# An antibody Fv against an Arthrobacter DUF1918 protein

The starting design is an antibody Fv whose VH and VL both rest on a DUF1918 domain-containing protein from Arthrobacter.

Target sequence: MPSASTSPCRTNAPARRVRHISSIHRGDYVEARSGDHVYYRGEVRDTAPGLATLWLNDEESGMHTAVSTEDFTIWRTQR

Starting design: VH: EVTLKESGPALVKPTQTLTLTCTFSGFPSSTDKAIFGWIRQPPGKALEWLANILLRNRKHYNPSLKNRLTISKDTSKNQVVLTMTNMDPVDTATYYCARIEEYGFNVWGQGTMVTVSS VL: DIQMTQSPSSLSASVGDRVTITCLASEDIDGYLAWYQQKPGKAPKLLIYAADRLESGVPSRFSGSGSGTDYTLTISSLQPEDFATYYCQQYDDAFFTFGGGTKVEIK

Computed backbone of the complex, before any changes:
Amino acid sequence: MPSASTSPCRTNAPARRVRHISSIHRGDYVEARSGDHVYYRGEVRDTAPGLATLWLNDEESGMHTAVSTEDFTIWRTQR
Amino acid sequence: EVTLKESGPALVKPTQTLTLTCTFSGFPSSTDKAIFGWIRQPPGKALEWLANILLRNRKHYNPSLKNRLTISKDTSKNQVVLTMTNMDPVDTATYYCARIEEYGFNVWGQGTMVTVSS
Amino acid sequence: DIQMTQSPSSLSASVGDRVTITCLASEDIDGYLAWYQQKPGKAPKLLIYAADRLESGVPSRFSGSGSGTDYTLTISSLQPEDFATYYCQQYDDAFFTFGGGTKVEIK
């Protein structure tokens, strides 16, 4: 079931898979995917590698959202 | 406002199992996204991390204690429970539950003192 | 396990002094470090997260710095209410670890 997988009109730059949460920083723009489906997309607020968790501002919902990096693959992208 | 309160026995005998309950209140409706931990402190000594319960009920345990610890969460009761088996006098400590909202343990309970003695 | 070595174990200082506490990690923790203040008989209170970010409500005289393995908590002008024990804690690894603590005494 797609959510916000369609790219915005401003860019379609390719997303790059991030394998280690420690390489993600506050301000990075990411997608959280399960399979090919994008569940969350937005700017990273904080990360906690020891909790396998990042927090982002989800573009679609407008919500501050906690995302498990063990349940989703994380992809760095452009706004 | 989020608050946490630990409850459980003040005194346990060696070899007994300790069960501690952390009751949380003021928590938003999406409690399945909360991260909690347990930390202890022997009298006059440093803080020692015990366990975390993460998103989707993933769990991490202090490896020096992992065979003795079990953490669980029941969001219908607003509770996080720690069980520690085979208690010993060296386990005498104040036990804290704490919550991570986004970074670090930013909300702590008052702590509960547990004495392990014959 | 990532060991956290905190120094000094205790110190005494006068009101108004600059106080520096160090925390050394046994491996690179990439800035995933928190500082806590604990007063006698009380639960710890989060001061700093992500090595240098002040928790809400914490006075600006507290600051954190460092990277890699070397981290520092600084109190720029010590106040009487800063008498406490301070702990660092890493959250880079799944197995959290605290430093041994630094007791700060006011002369």

Residues are numbered sequentially along each chain, not by an antibody scheme. VL lies along target T47 to G50, and both chains meet over target L51. VH covers target W55 and the strand from H64 to S68, and reaches the acidic pair E70 and D71. Every structure and binding effect described here is a computer prediction, not a measurement.

## CDR-L3 beside target G50

What does VL D93S do, at an aspartate that only grazes target G50? Predicted binding is essentially unchanged, and the starting design is kept. Serine grazes G50 too, so the charge appears to matter little.

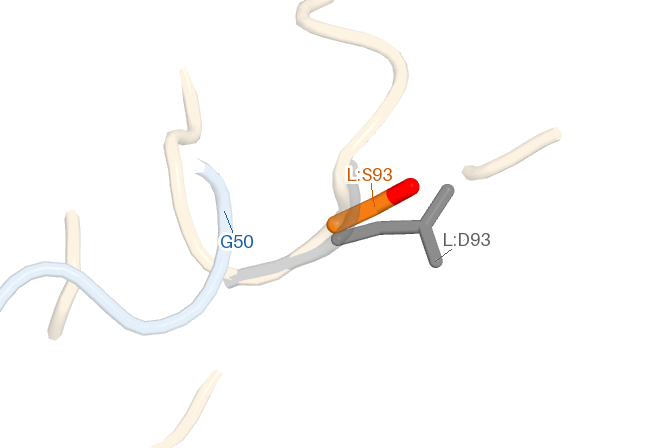
VL D93S beside target G50, with the old side chain in gray, the new one in orange and the target in blue. The close-ups each come from a single predicted structure, whose polar contacts are dashed; only those that persist from model to model count as bonds in the text.

And VL A94S, where the alanine also just brushes target G50? The mutation is predicted to be tolerated but is not carried forward. The added hydroxyl finds no partner on the target.

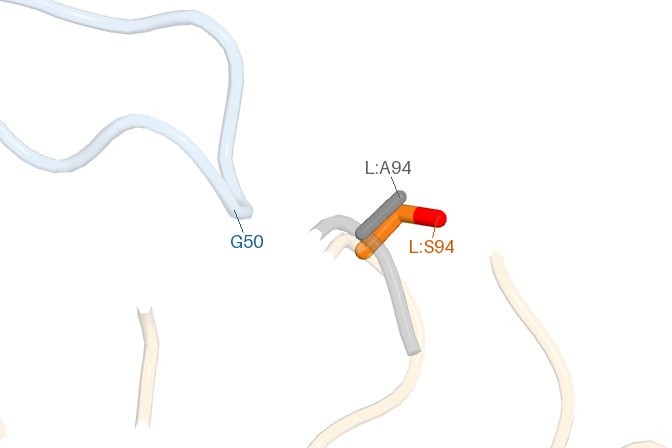
VL A94S beside target G50.

## The VH loops and the VL aromatics

VH R58 lies against target E70 and forms salt bridges with E70 and D71, so what happens with R58Y? Predicted affinity holds about level, and arginine stays. Tyrosine rests on both acids and hydrogen-bonds to D71, which may make up for the lost charge pairing.

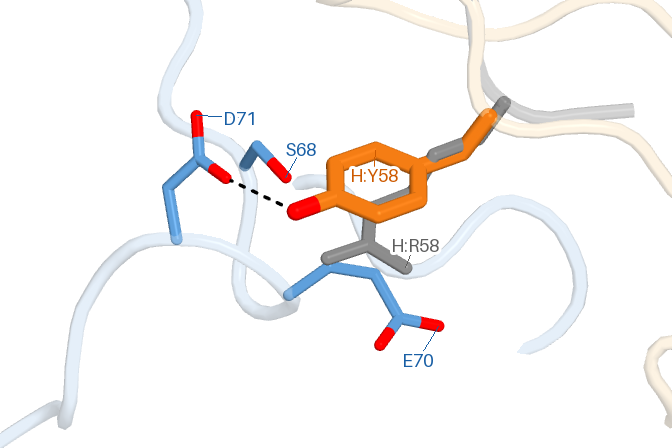
VH R58Y with target S68, E70 and D71.

How does VH L54F/R58T fare together with VL Y32F/Y91F? In VH, L54 touches target L51 and R58 pairs with the acidic loop. VL Y32 contacts target S22, T47 and P49, with a hydrogen bond to T47, while VL Y91 covers target A48 and bonds backbone to backbone with G50.

Predicted affinity falls sharply, and the set is dropped. The variant cannot be placed reliably on the target, so no single mutation can be blamed.

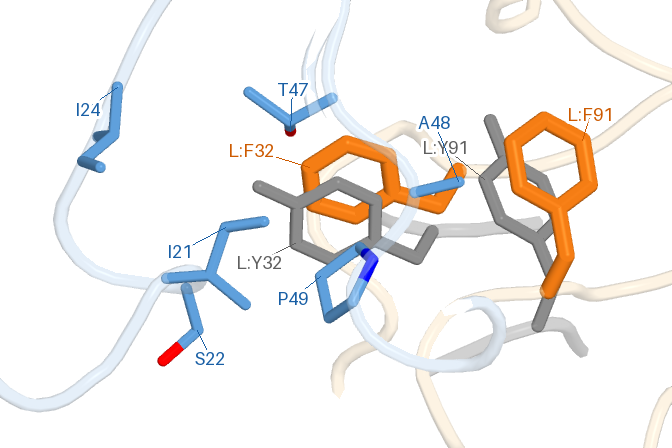
VL Y32F/Y91F with target I21, S22, I24, T47, A48 and P49.

What follows from VH E101S, at a glutamate whose backbone hydrogen-bonds to target W55? Predicted affinity rises, and this becomes the best design so far. Serine only skims W55, so the contacts do not explain the gain. One possibility is that it helps to remove negative charge from a loop lying near target D46.

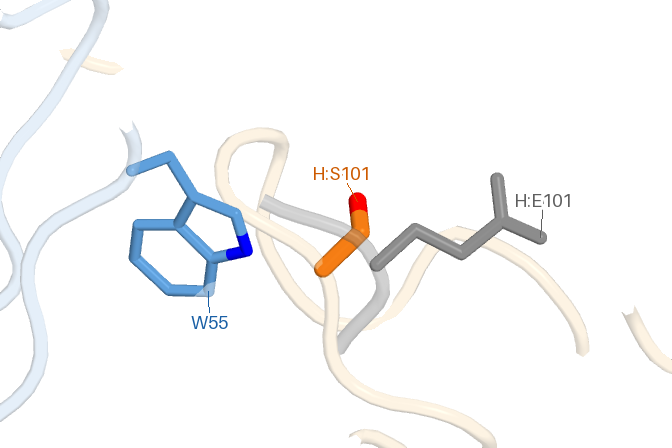
VH E101S beside target W55.

With that serine in place, what comes of VH L55M/S101V/E102I plus VL Y91K? VH L55 lies along target A66, V67 and S68, and VH S101 skims W55. VH E102 touches target D46, W55 and H64 and hydrogen-bonds to H64, while VL Y91 holds target A48 and G50.

The combination is predicted to be very damaging and is discarded. No dependable pose emerges. Losing the glutamate's hydrogen bond or putting a charge in an aromatic site could be costly, but this round cannot separate the causes.

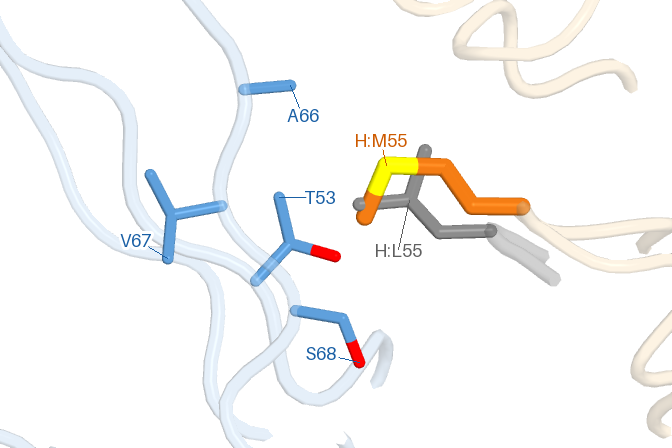
VH L55M with target T53, A66, V67 and S68.

What if VH K33L is combined with VL Y32L/D92L/F96M? VH K33 lightly touches target Y40, T65 and A66. VL Y32 rests on target T47 and P49 and hydrogen-bonds to T47, VL D92 shares a backbone hydrogen bond with target G50, and VL F96 covers target G50 and L51.

Predicted binding is far weaker, and nothing is kept. VH L33 merely brushes A66, VL L32 retains only P49, and VL M96 only L51. VL L92 keeps the backbone bond and adds contact with P49, and VL D30 gains a hydrogen bond to target H25. The losses, including the bond to T47, probably outweigh these gains.

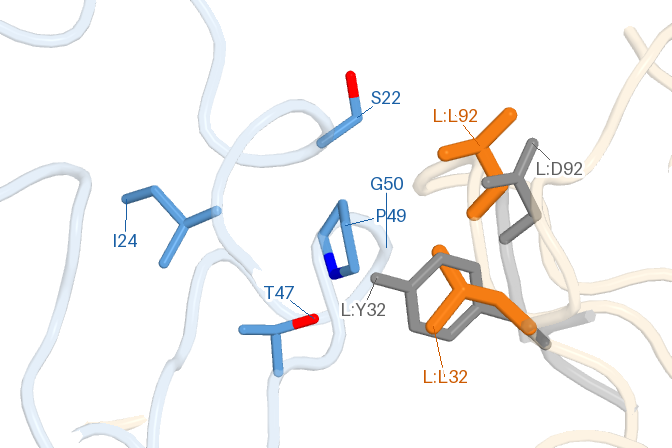
VL Y32L/D92L with target S22, I24, T47, P49 and G50.

## The VL face, from target D46 to L51

How does VL Y91W behave, replacing the tyrosine that sits on target A48 and bonds through its backbone to G50? The predicted effect is strongly negative, so tyrosine remains. Tryptophan keeps both contacts, but neighbouring VL D92 loses its backbone hydrogen bond to target G50. The larger ring probably pushes the loop out of position, which would let a side chain break a bond it takes no part in.

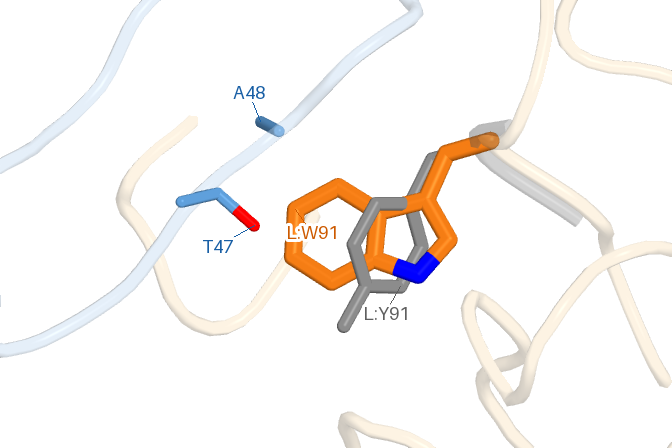
VL Y91W with target T47 and A48.

What about VL Y49D, at a framework tyrosine on the fringe of target R26 and D46? Predicted affinity scarcely moves, and the mutation is left out. The aspartate sits near the like-charged D46, while VL R53 leaves target R26 and forms a salt bridge with D46. These effects may roughly cancel.

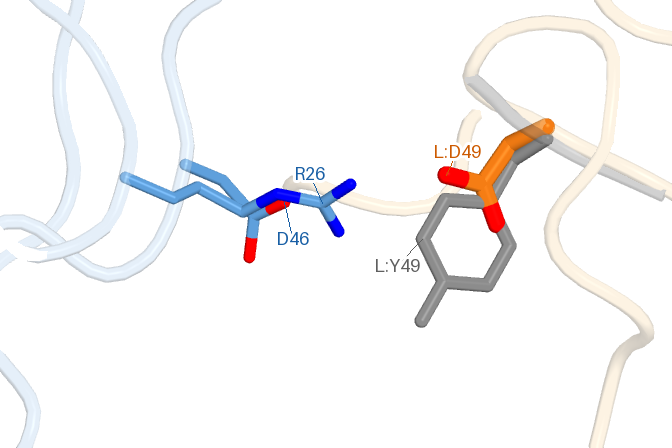
VL Y49D with target R26 and D46.

What does VL D93L do to the aspartate's glancing contact with target G50, and to the design? It is predicted to diminish binding and is not adopted. Leucine's contact is just as faint and offers no explanation. Since serine is tolerated, the position may prefer a small polar residue to a hydrophobic one with little to bury itself against.

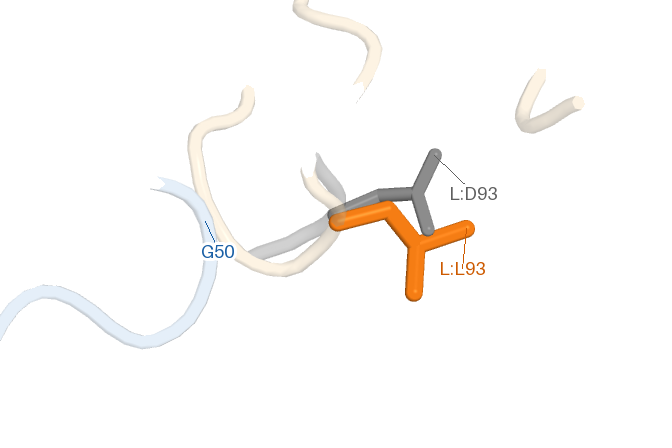
VL D93L beside target G50.

VL Y32 lies against target T47 and P49 and hydrogen-bonds to T47, so what does Y32V bring? Predicted affinity falls, and tyrosine is retained. Valine still meets P49 but loses T47, probably because it is short and has no polar tip.

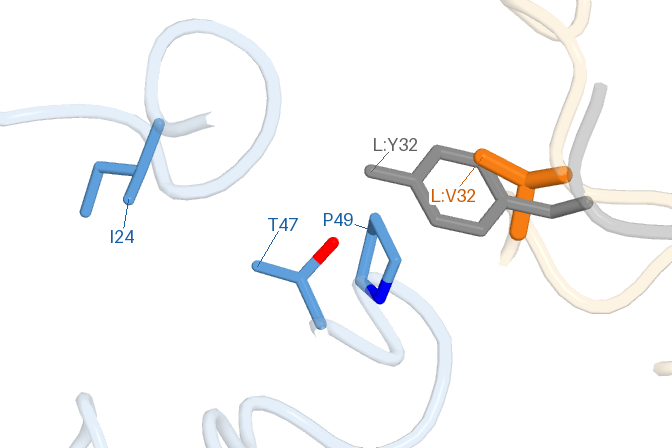
VL Y32V with target I24, T47 and P49.

And VL Y32W, at the same site on target T47 and P49? Predicted binding is weaker than in the best design so far, which stands. Tryptophan touches both residues but makes no hydrogen bond to T47. Every replacement tried here lacks the tyrosine hydroxyl, which suggests that this bond matters and aromatic bulk alone is not enough.

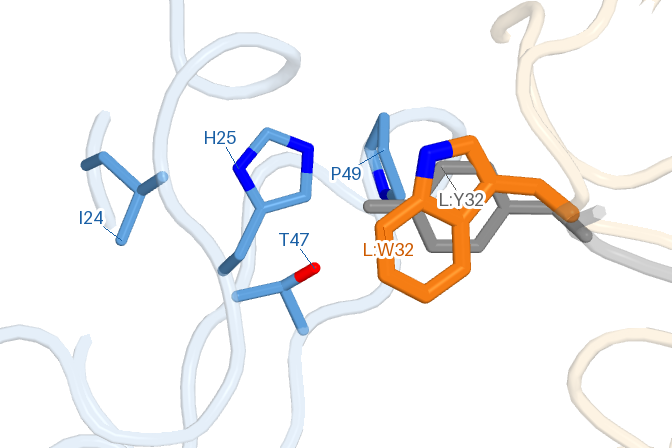
VL Y32W with target I24, H25, T47 and P49.

What happens with VL F96Q, where the ring covers target G50 and L51? The predicted effect is about neutral, and phenylalanine stays. Glutamine hardly reaches either residue, and VH I35 also loses its contact with target L51. The contacts do not show why this costs so little.

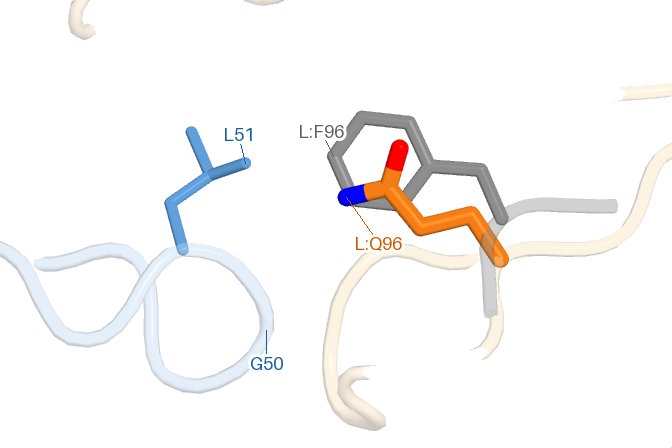
VL F96Q with target G50 and L51.

## VH along the target's strands

What is the effect of reversing a charge with VH E102K? The glutamate lies against target W55, H64 and the like-charged D46, and hydrogen-bonds to H64. Predicted affinity falls steeply, and the mutation is rejected.

Lysine touches only H64, without the hydrogen bond, and forms no salt bridge with D46, although VH I100 gains contact with target W55. The glutamate's fit and its ability to accept a hydrogen bond seem to outweigh the nearby repulsion.

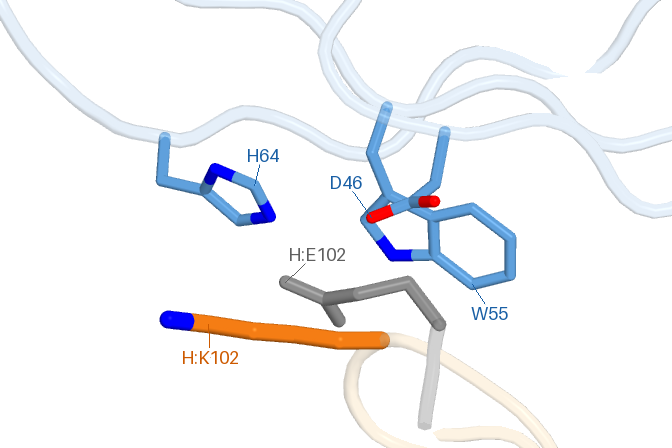
VH E102K with target D46, W55 and H64.

How does VH K33Q fare, at a lysine in loose contact with target Y40, T65 and A66? It is predicted to boost binding, and joins VH E101S in the best design so far. Glutamine settles against A66 and hydrogen-bonds to its backbone. A neutral amide can both donate and accept hydrogen bonds, which likely suits this strand better than lysine's flexible, charged end.

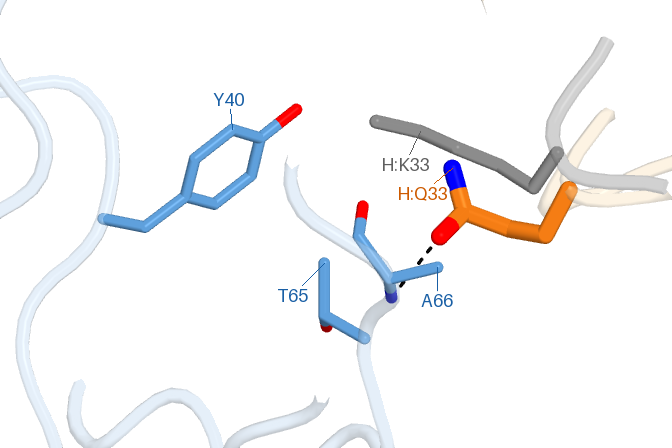
VH K33Q with target Y40, T65 and A66.

## Around target G50, L51 and E70

What results from VH A34L/H60R/I100A with VL D92Y? VH A34 has no lasting contact with the target, VH H60 hydrogen-bonds to the backbone of target G50, and VH I100 touches target L51. VL D92 bonds to G50 through its own backbone.

The set is predicted to be advantageous, and all four mutations enter the best design so far. VH R60 trades the G50 bond for a salt bridge with target E70. VH L34 still makes no steady contact, VH A100 still touches L51, and VL Y92 keeps the backbone bond, while VH E102 no longer presses against target H64. The new salt bridge is a plausible contributor, but none of these mutations is tested alone.

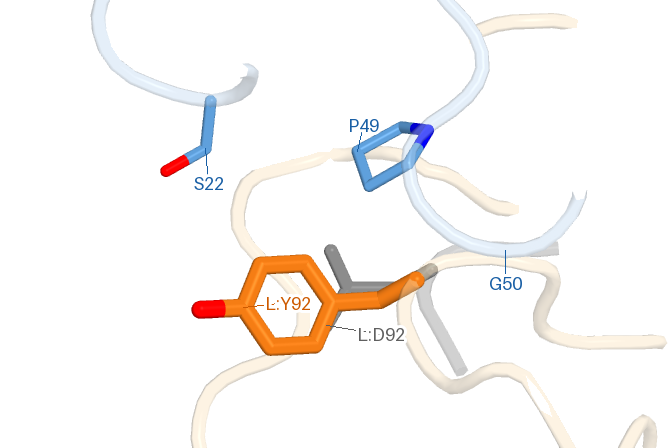
VL D92Y with target S22, P49 and G50.

What does VL A94S do in this new setting, where the alanine still brushes target G50? Predicted binding is again about the same, and alanine is kept. Serine remains at the edge of the interface, apparently with nothing to add.

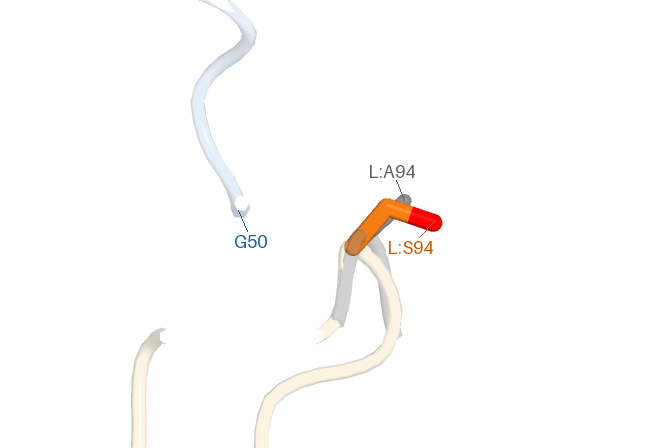
VL A94S next to target G50.

## The whole interface

The best design overall carries VH K33Q/A34L/H60R/I100A/E101S and VL D92Y, and its predicted binding is far stronger than that of the starting design.

Final design: VH: EVTLKESGPALVKPTQTLTLTCTFSGFPSSTDQLIFGWIRQPPGKALEWLANILLRNRKRYNPSLKNRLTISKDTSKNQVVLTMTNMDPVDTATYYCARASEYGFNVWGQGTMVTVSS VL: DIQMTQSPSSLSASVGDRVTITCLASEDIDGYLAWYQQKPGKAPKLLIYAADRLESGVPSRFSGSGSGTDYTLTISSLQPEDFATYYCQQYYDAFFTFGGGTKVEIK

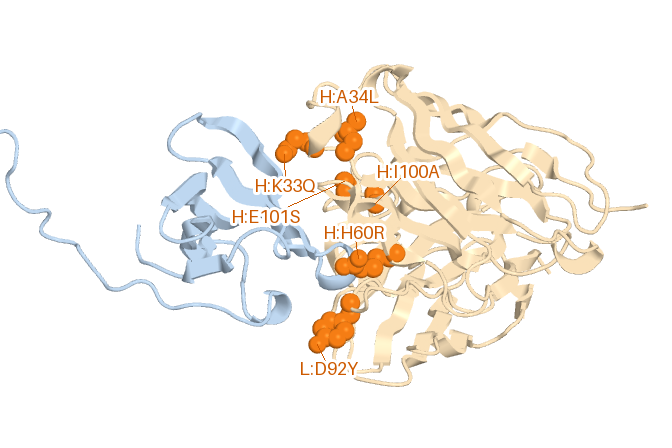
The final complex, with the target in pale blue, the binder in pale orange and side chains that differ from the start as orange spheres.

What does this target want from a binder? Along target T47 to G50, the predictions favor tyrosine at VL 32 for its hydrogen bond, and tyrosine at VL 91 in a loop that lets the backbones of VL 91 and 92 bond to G50. Target L51 sits among hydrophobic side chains at VH 35, 54 and 100 and VL 96, though the last tolerates glutamine.

On the target's strands, the predictions favor glutamine at VH 33, serine over glutamate at VH 101 and glutamate at VH 102, with VH L55 lying along target A66 to S68. Arginines at VH 56, 58 and 60 face the target's acidic loop, and tyrosine serves about as well at VH 58.

The changes to avoid, by these predictions, are losing the hydroxyl at VL 32, enlarging VL 91 to tryptophan, placing leucine at VL 93 and reversing the charge at VH 102.